Side-chain changes in a minibinder against a SWIM-type domain-containing protein

The target was a SWIM-type domain-containing protein from Cyanophyceae.

Target sequence: MTAEQLLYSKSAAARLLGVDLEEILDLQVWGTGIWVNIEGQRPRILSKKVFKQHFVDWRKAAARSLLVTPQVFARNTYTVRNETKETRYEVQLLSGCVTCTCEDFAKQRQVFKQGCCKHLYAALKFCGYGSLADYLNTQVAA

Starting binder sequence: GSSSSSSDGDGDYADLRRAEGSDDDDDDDEIAFLERVIKELRQKIITQPELREILLDILEEYRELRAKKKKKKKKKKKKKKQ

Modelled complex:
């Protein structure tokens, strides 16, 4: 998996454009932007910046509905789950890095030196941090 | 080669951290993006004339954004004067 495959997906394009995934006929990464061919519409060109902003914003928005519970016997460790789902994810906020057991975090770590899934955004907010960058910056200063 | 584009994951990561905090201060970046797209589309139309209609749409979007930015500047000036 490459960073381009993760950041510039048909799913992200569909969400950005407000169309169904099936309406995205083709997506091409250009040097200047992202070419998106849409069924029944003229093709669109979106900036890479817009996709990266959406990548963050969508995960932050999804994090708002998640429940975070500190684990009693594990410091810096949190259980994160959706109210309506059985699945639980384990998040750790360690010195200088963060982890999550979810697939999204694993995909991000294949291409980035650190990841931040919706579960991590939820745990960070629970602990009083507005972003991954805010958390990591306070750890470096220590 | 002297190309290092295969290591751009570090740049993308930095952009994501930047996106966490500041998402509303760059109408200039959007205008610059559209200017680059317009330039690229003019080149591509030479071999793909069907892109002409898309270029026209982008030019209209660019004009609207420039007008919006000019209007936003006037509003900020009036607010500060008061």
């Amino acid at each position: 998996m490459t960073a381009e495959q993760l950041l510039y997906s048909k799913s992200a394009a569909a969400r950005l454009l407000g169309v169904d995934l099936e309406e995205i006929l083709d997506l091409q990464v250009w040097g200047t932007g992202i070419w998106v061919n849409i069924e029944g519409q003229r093709p669109r060109i979106l900036s890479k910046k817009v996709f990266k902003q959406h990548f963050v914003d969508w995960r932050k928005a999804a994090a708002r509905s998640l429940l975070v519970t500190p684990q009693v016997f594990a410091r810096n460790t949190y259980t994160v789950r959706n109210e309506t789902k059985e699945t639980r994810y384990e998040v750790q906020l360690l010195s200088g890095c963060v982890t999550c057991t979810c697939e999204d975090f694993a995909k991000q770590r294949q291409v980035f030196k650190q990841g931040c899934c919706k579960h991590l955004y939820a745990a960070l907010k629970f602990c009083g941090y507005g972003s991954l960058a805010d958390y990591l910056n306070t750890q470096v200063a220590a | 080669g002297s190309s290092s584009s295969s290591s751009d994951g570090d740049g993308d990561y930095a952009d994501l951290r930047r996106a966490e905090g500041s998402d509303d201060d760059d109408d200039d970046d959007e205008i610059a993006f559209l200017e680059r797209v317009i330039k690229e589309l003019r080149q591509k139309i030479i071999t793909q004339p069907e892109l002409r209609e898309i270029l026209l749409d982008i030019l209209e979007e660019y004009r609207e954004l420039r007008a919006k930015k000019k209007k936003k500047k006037k509003k900020k000036k009036k607010k500060k004067k008061q």

All structures and effects on binding described here were computed predictions, not measurements.

The first variant, F33Y/E40H/K44Y, changed the binder's second helix, where F33 lay against target T32, L46 and S47, E40 hydrogen-bonded to target T32, and both E40 and K44 touched target W30. Set against the starting design, it was a weaker predicted binder and was dropped. None of the new side chains held a steady contact, and the third helix lost its packing against target W35 and R42. The whole patch seemed to have been dislodged, though no single change could be blamed.

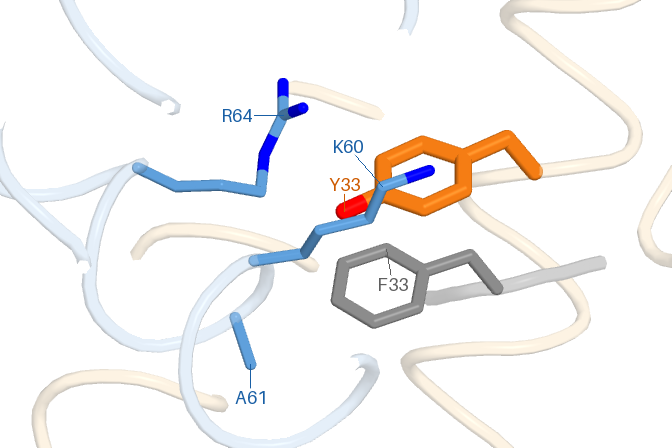
F33Y is shown near target K60, A61 and R64, with the old binder laid onto the new pose, the old side chain gray, the new one orange and target residues blue. Only one of the repeated predictions is pictured each time, with dashes for its possible hydrogen bonds; the description keeps to bonds found in a majority of the models.

R36A shortened a second-helix arginine that rested on target T32. Think of it as a predicted upgrade to binding, and one that was carried forward. Alanine still reached T32, so it may have offered the same contact without a long, flexible side chain to order, while also favoring the helix.

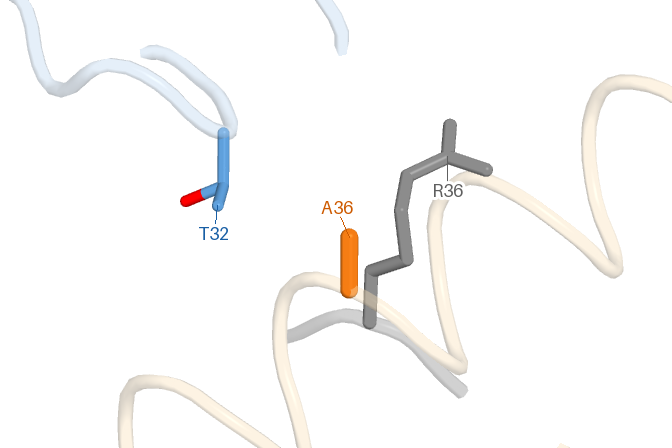
R36A is shown beside target T32.

G9P/K44R replaced a first-helix glycine that grazed target V111 and F112, and the lysine lying on target W30. If I had to sum up the prediction in a word, it'd be better, and both changes were kept. Each new residue retained the old partners, and binder D12 gained packing against target F112. Proline may have stiffened the backbone, or arginine's flat end may have suited the tryptophan ring, but the two were not tested apart.

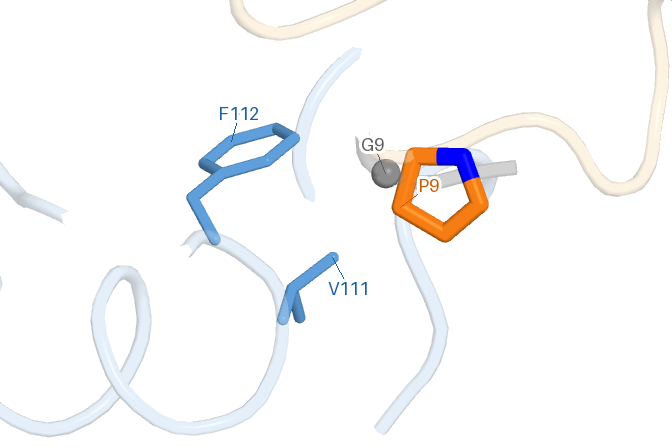
G9P is shown with target V111 and F112.

A19H enlarged a first-helix alanine that sat against target Q53 and V56 and made a backbone hydrogen bond to Q53. Carrying it, the binder was predicted to bind far worse than the best design so far. Histidine touched target K49, K52 and Q53, but the hydrogen bond and V56 contact were gone, as was binder D12's packing against target F112. The ring was probably too bulky to let the helix sit close.

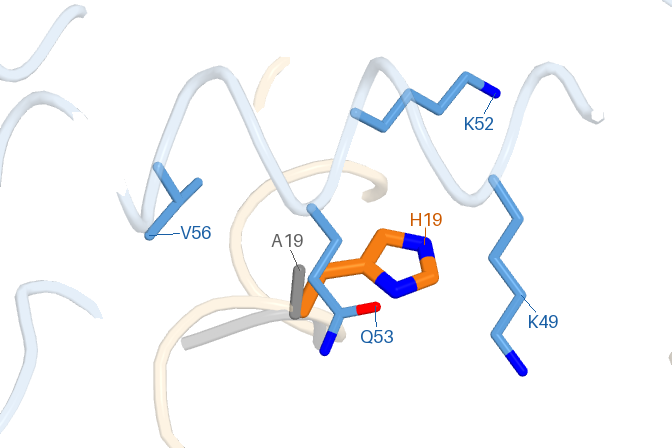
A19H is shown among target K49, K52, Q53 and V56.

In F33H/V37A/I54L, the old phenylalanine covered target I45, L46 and S47, the valine met target I45, and the third-helix isoleucine met target P43. Following these changes, the target was expected to be bound far worse than by the best design so far. Histidine hydrogen-bonded to the target backbone at T32 and S47 but left I45 and L46. Alanine still touched I45, and leucine spread across target P43, R44 and I45. Perhaps the new hydrogen bonds could not repay the lost hydrophobic cover, although any of the three changes could have contributed.

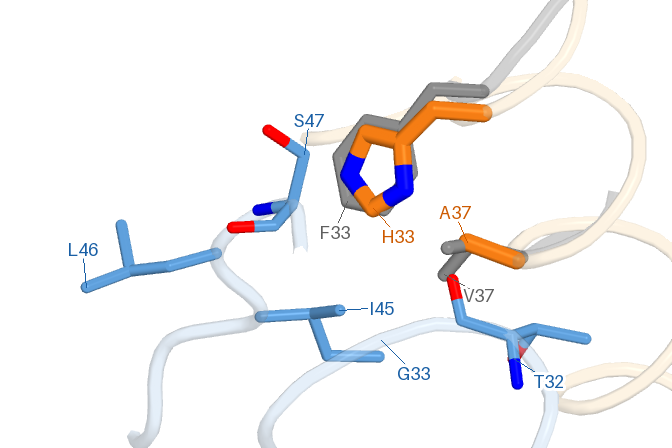
F33H and V37A are shown with target T32, I45, L46 and S47.

Y13F/E53K/D57W altered a first-helix tyrosine lying along target F112, K113 and Q114, and two third-helix acids that formed salt bridges with target R42. Set against the best design so far, this variant was an equivalent binder in the model and was not kept. Phenylalanine traded target K113 for L132, lysine found no steady partner, and tryptophan only brushed target R42 and P43. Binder F33 also gained target T32. The two salt bridges therefore looked dispensable, unless other effects masked their loss.

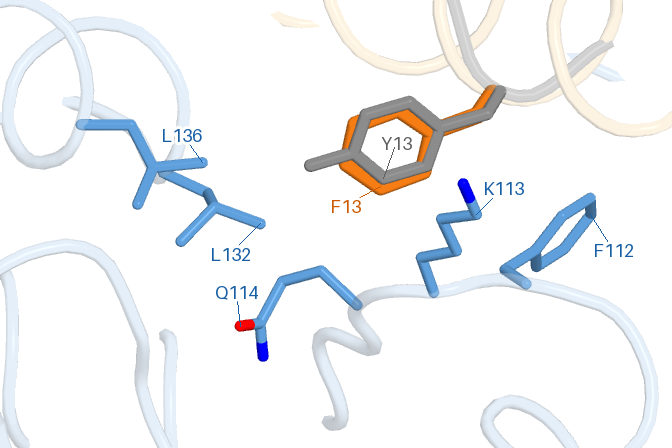
Y13F is shown with target F112, K113, Q114 and L132.

L16I reshaped a first-helix leucine nestled among target L7, K52, F55, V56 and F112. The prediction made it a neutral change for binding, and leucine stayed. Isoleucine no longer reached V56 or F112, while binder D12 and A19 lost packing against target K52 and V56, respectively. The contacts did not explain why these losses were tolerated.

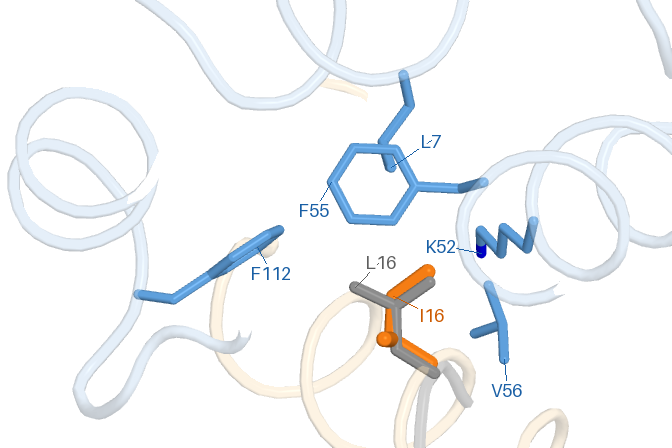
L16I is shown among target L7, K52, F55, V56 and F112.

R17L/V37A replaced a first-helix arginine touching target L132 and A133, and the valine on target I45. In a word, predicted binding was worse. Leucine kept the arginine's partners, but alanine left I45 and only grazed target T32. Binder D12 lost its hold on target L7 and K52, salt bridge included, while binder D10 gained a hydrogen bond to target Y8 but approached the like-charged target E4. Either this rearrangement or the smaller side chain at 37 could have been responsible.

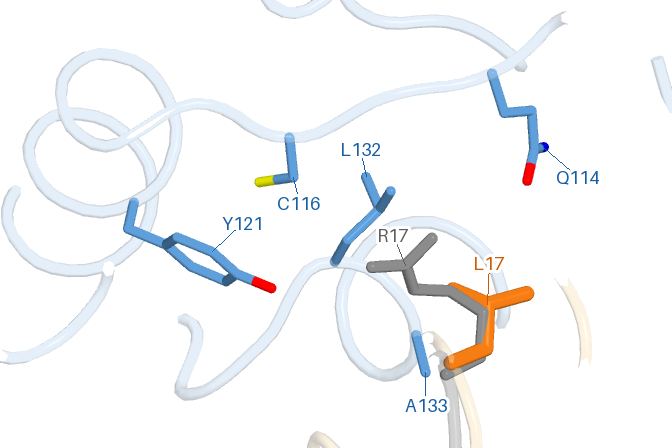
R17L is shown near target Y121, L132 and A133.

D25N removed the charge from a binder loop residue with no steady target contact. Carrying it, the binder was modelled to bind like the best design so far, and it was not retained. Asparagine found no partner either, which probably explained the indifference.

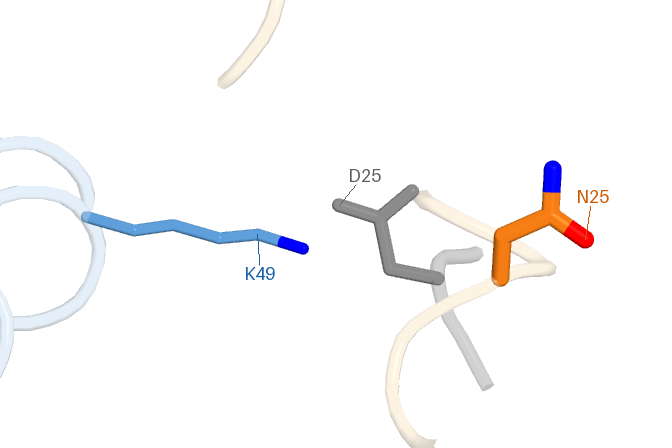
D25N is shown near target K49.

Y13F, now alone, took the hydroxyl off the ring beside target F112, K113 and Q114. The target was expected to be bound about as well as by the best design so far, and tyrosine stayed. The ring again swapped target K113 for L132, and binder D12 lost packing against target K52. The hydroxyl apparently added little.

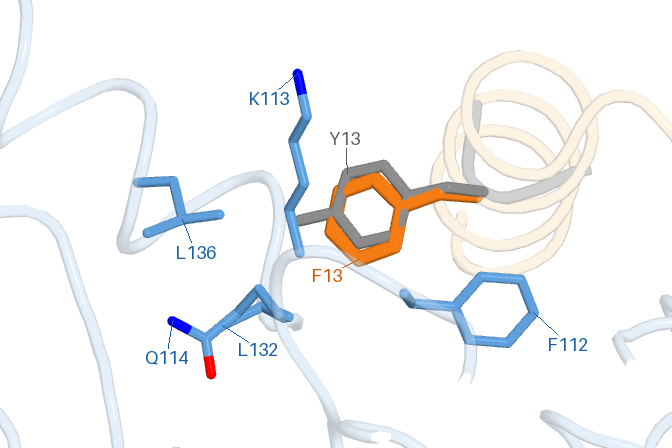
Y13F is shown beside target F112, K113, Q114 and L132.

S6G trimmed a serine in the binder's N-terminal loop that skimmed target E4 and K48. Against the best design so far, this variant was an equivalent predicted binder and was set aside. Glycine made no steady contact, suggesting that those glancing touches mattered little.

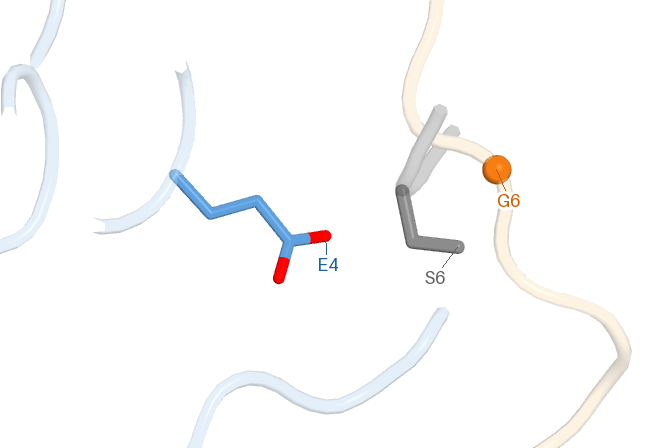
S6G is shown near target E4.

D25M/V37T/E53P changed the unpartnered loop aspartate, the valine on target I45 and the glutamate paired with target R42. Think of this set as a computed upgrade to binding; all three changes were carried forward. Methionine brushed target S47, K49 and V50, threonine kept I45, and proline gave up the salt bridge. Further along the third helix, binder L55 and I58 now packed against target W35, with I58 also reaching R42. Proline may have resettled that helix onto the tryptophan, but its role was not isolated.

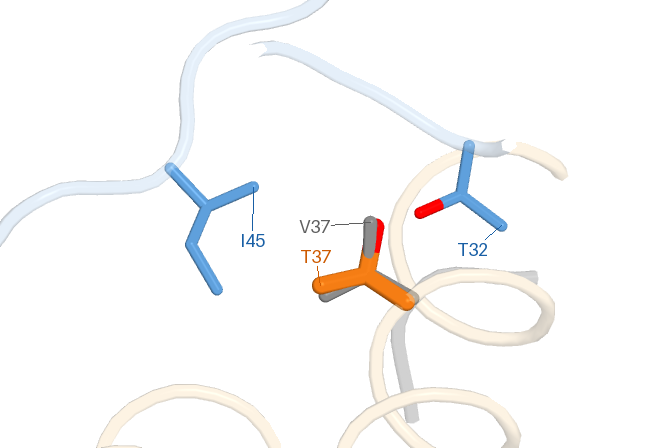
V37T is shown with target T32 and I45.

L16I/D27P changed the leucine among target L7, K52, F55, V56 and F112, along with a second-helix aspartate that had no steady partner. My word for this prediction would be worse. Isoleucine again fell short of V56 and F112, and proline made no lasting contact. Binder A19 lost target V56, and binder L55 and I58 lost target W35, so thinner packing at both patches was a plausible cause.

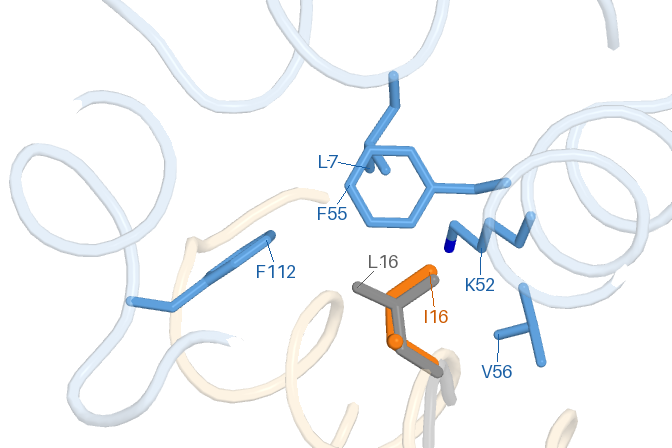
L16I is shown with target L7, K52, F55, V56 and F112.

Y13Q/L16I paired the same leucine change with replacement of the tyrosine along target F112, K113 and Q114. Carrying both, the binder was predicted to bind worse than the best design so far. Glutamine touched F112 and Q114 and hydrogen-bonded to the target backbone at K113 and Q114, while isoleucine kept only target L7, K52 and F55. Binder L55 and I58 again came off target W35. The added hydrogen bonds seemingly did not make up for lost packing.

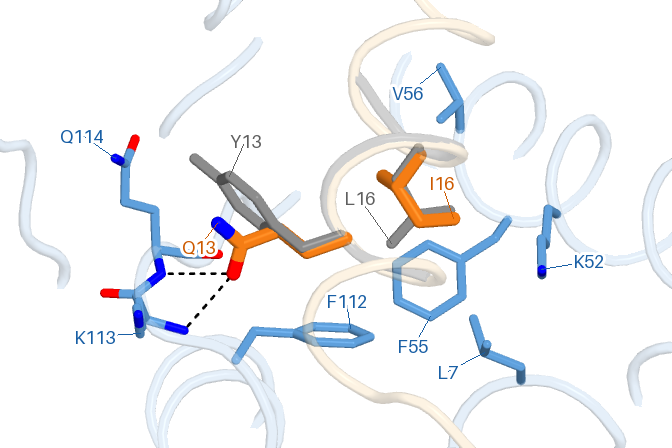
Y13Q and L16I are shown with target L7, F55, V56, F112, K113 and Q114.

L16I was then tried alone on the best design so far, where leucine still touched its five target partners. Following this change, the target was expected to be bound less well. Isoleucine missed target V56 and F112 as before. Binder D57 gained packing against target R42, but binder I58 lost it, and both L55 and I58 left target W35. Since the same change had been neutral earlier, its cost apparently depended on the rest of the binder, perhaps because there was now more third-helix packing to lose.

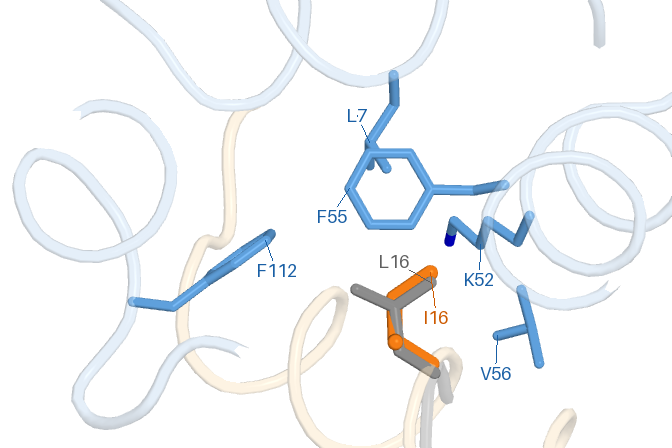
L16I is shown against target L7, K52, F55, V56 and F112.

Y13Q alone removed the ring from beside target F112, K113 and Q114. Set against the best design so far, this variant was a weaker predicted binder. Glutamine again made both hydrogen bonds to the target backbone, and gains elsewhere included a salt bridge from binder D10 to target K113, yet binder L55 and I58 lost target W35. Given that phenylalanine had been tolerated earlier, an aromatic ring probably mattered more here than polar contacts.

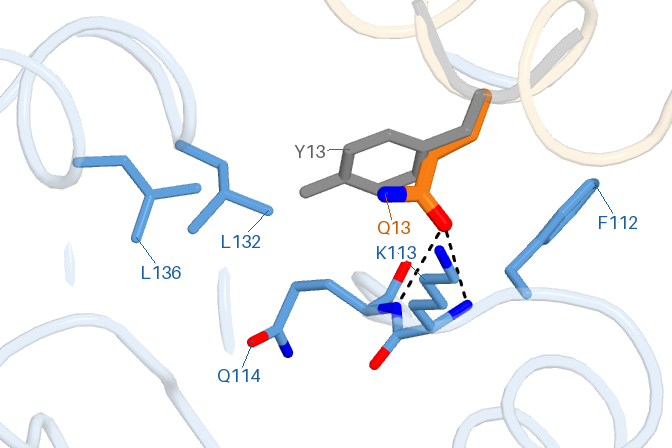
Y13Q is shown with target F112, K113, Q114 and L132.

The best design overall carried G9P/D25M/R36A/V37T/K44R/E53P. It was predicted to bind far better than the start, and its interface was modelled with confidence.

Final binder sequence: GSSSSSSDPDGDYADLRRAEGSDDMDDDDEIAFLEATIKELRQRIITQPELRPILLDILEEYRELRAKKKKKKKKKKKKKKQ

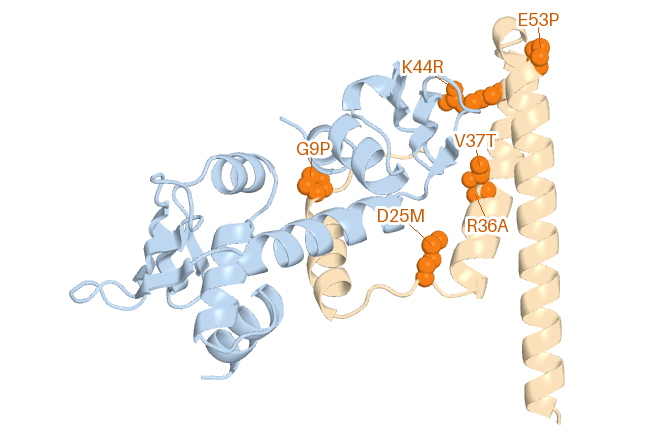
The whole final complex is shown with the target pale blue, the binder pale orange and the side chains that differ from the start as orange spheres.

The predictions favored a closely seated first helix, with an aromatic ring at binder position 13 against target F112, leucine at 16 reaching target V56 and F112, and a small alanine at 19 against target Q53 and V56. Around these, binder D12 and D15 paired with target K52, and binder E20 hydrogen-bonded to target Y121 and the backbone of L132 and A133, though these acids were never varied.

On the other helices, the favored design covered target I45 with binder F33, T37 and L41, target W30 with binder E40, L41 and R44, and target W35 with binder L55 and I58. Alanine was preferred to arginine at 36, whereas the prolines at 9 and 53, methionine at 25, threonine at 37 and arginine at 44 were supported only in combinations. The predictions argued against histidine's bulk at 19, glutamine at 13, isoleucine at 16 in the final setting and, less certainly, more polar rings at 33 or alanine at 37. Overall, they favored keeping snug hydrophobic packing over trading it for extra hydrogen bonds.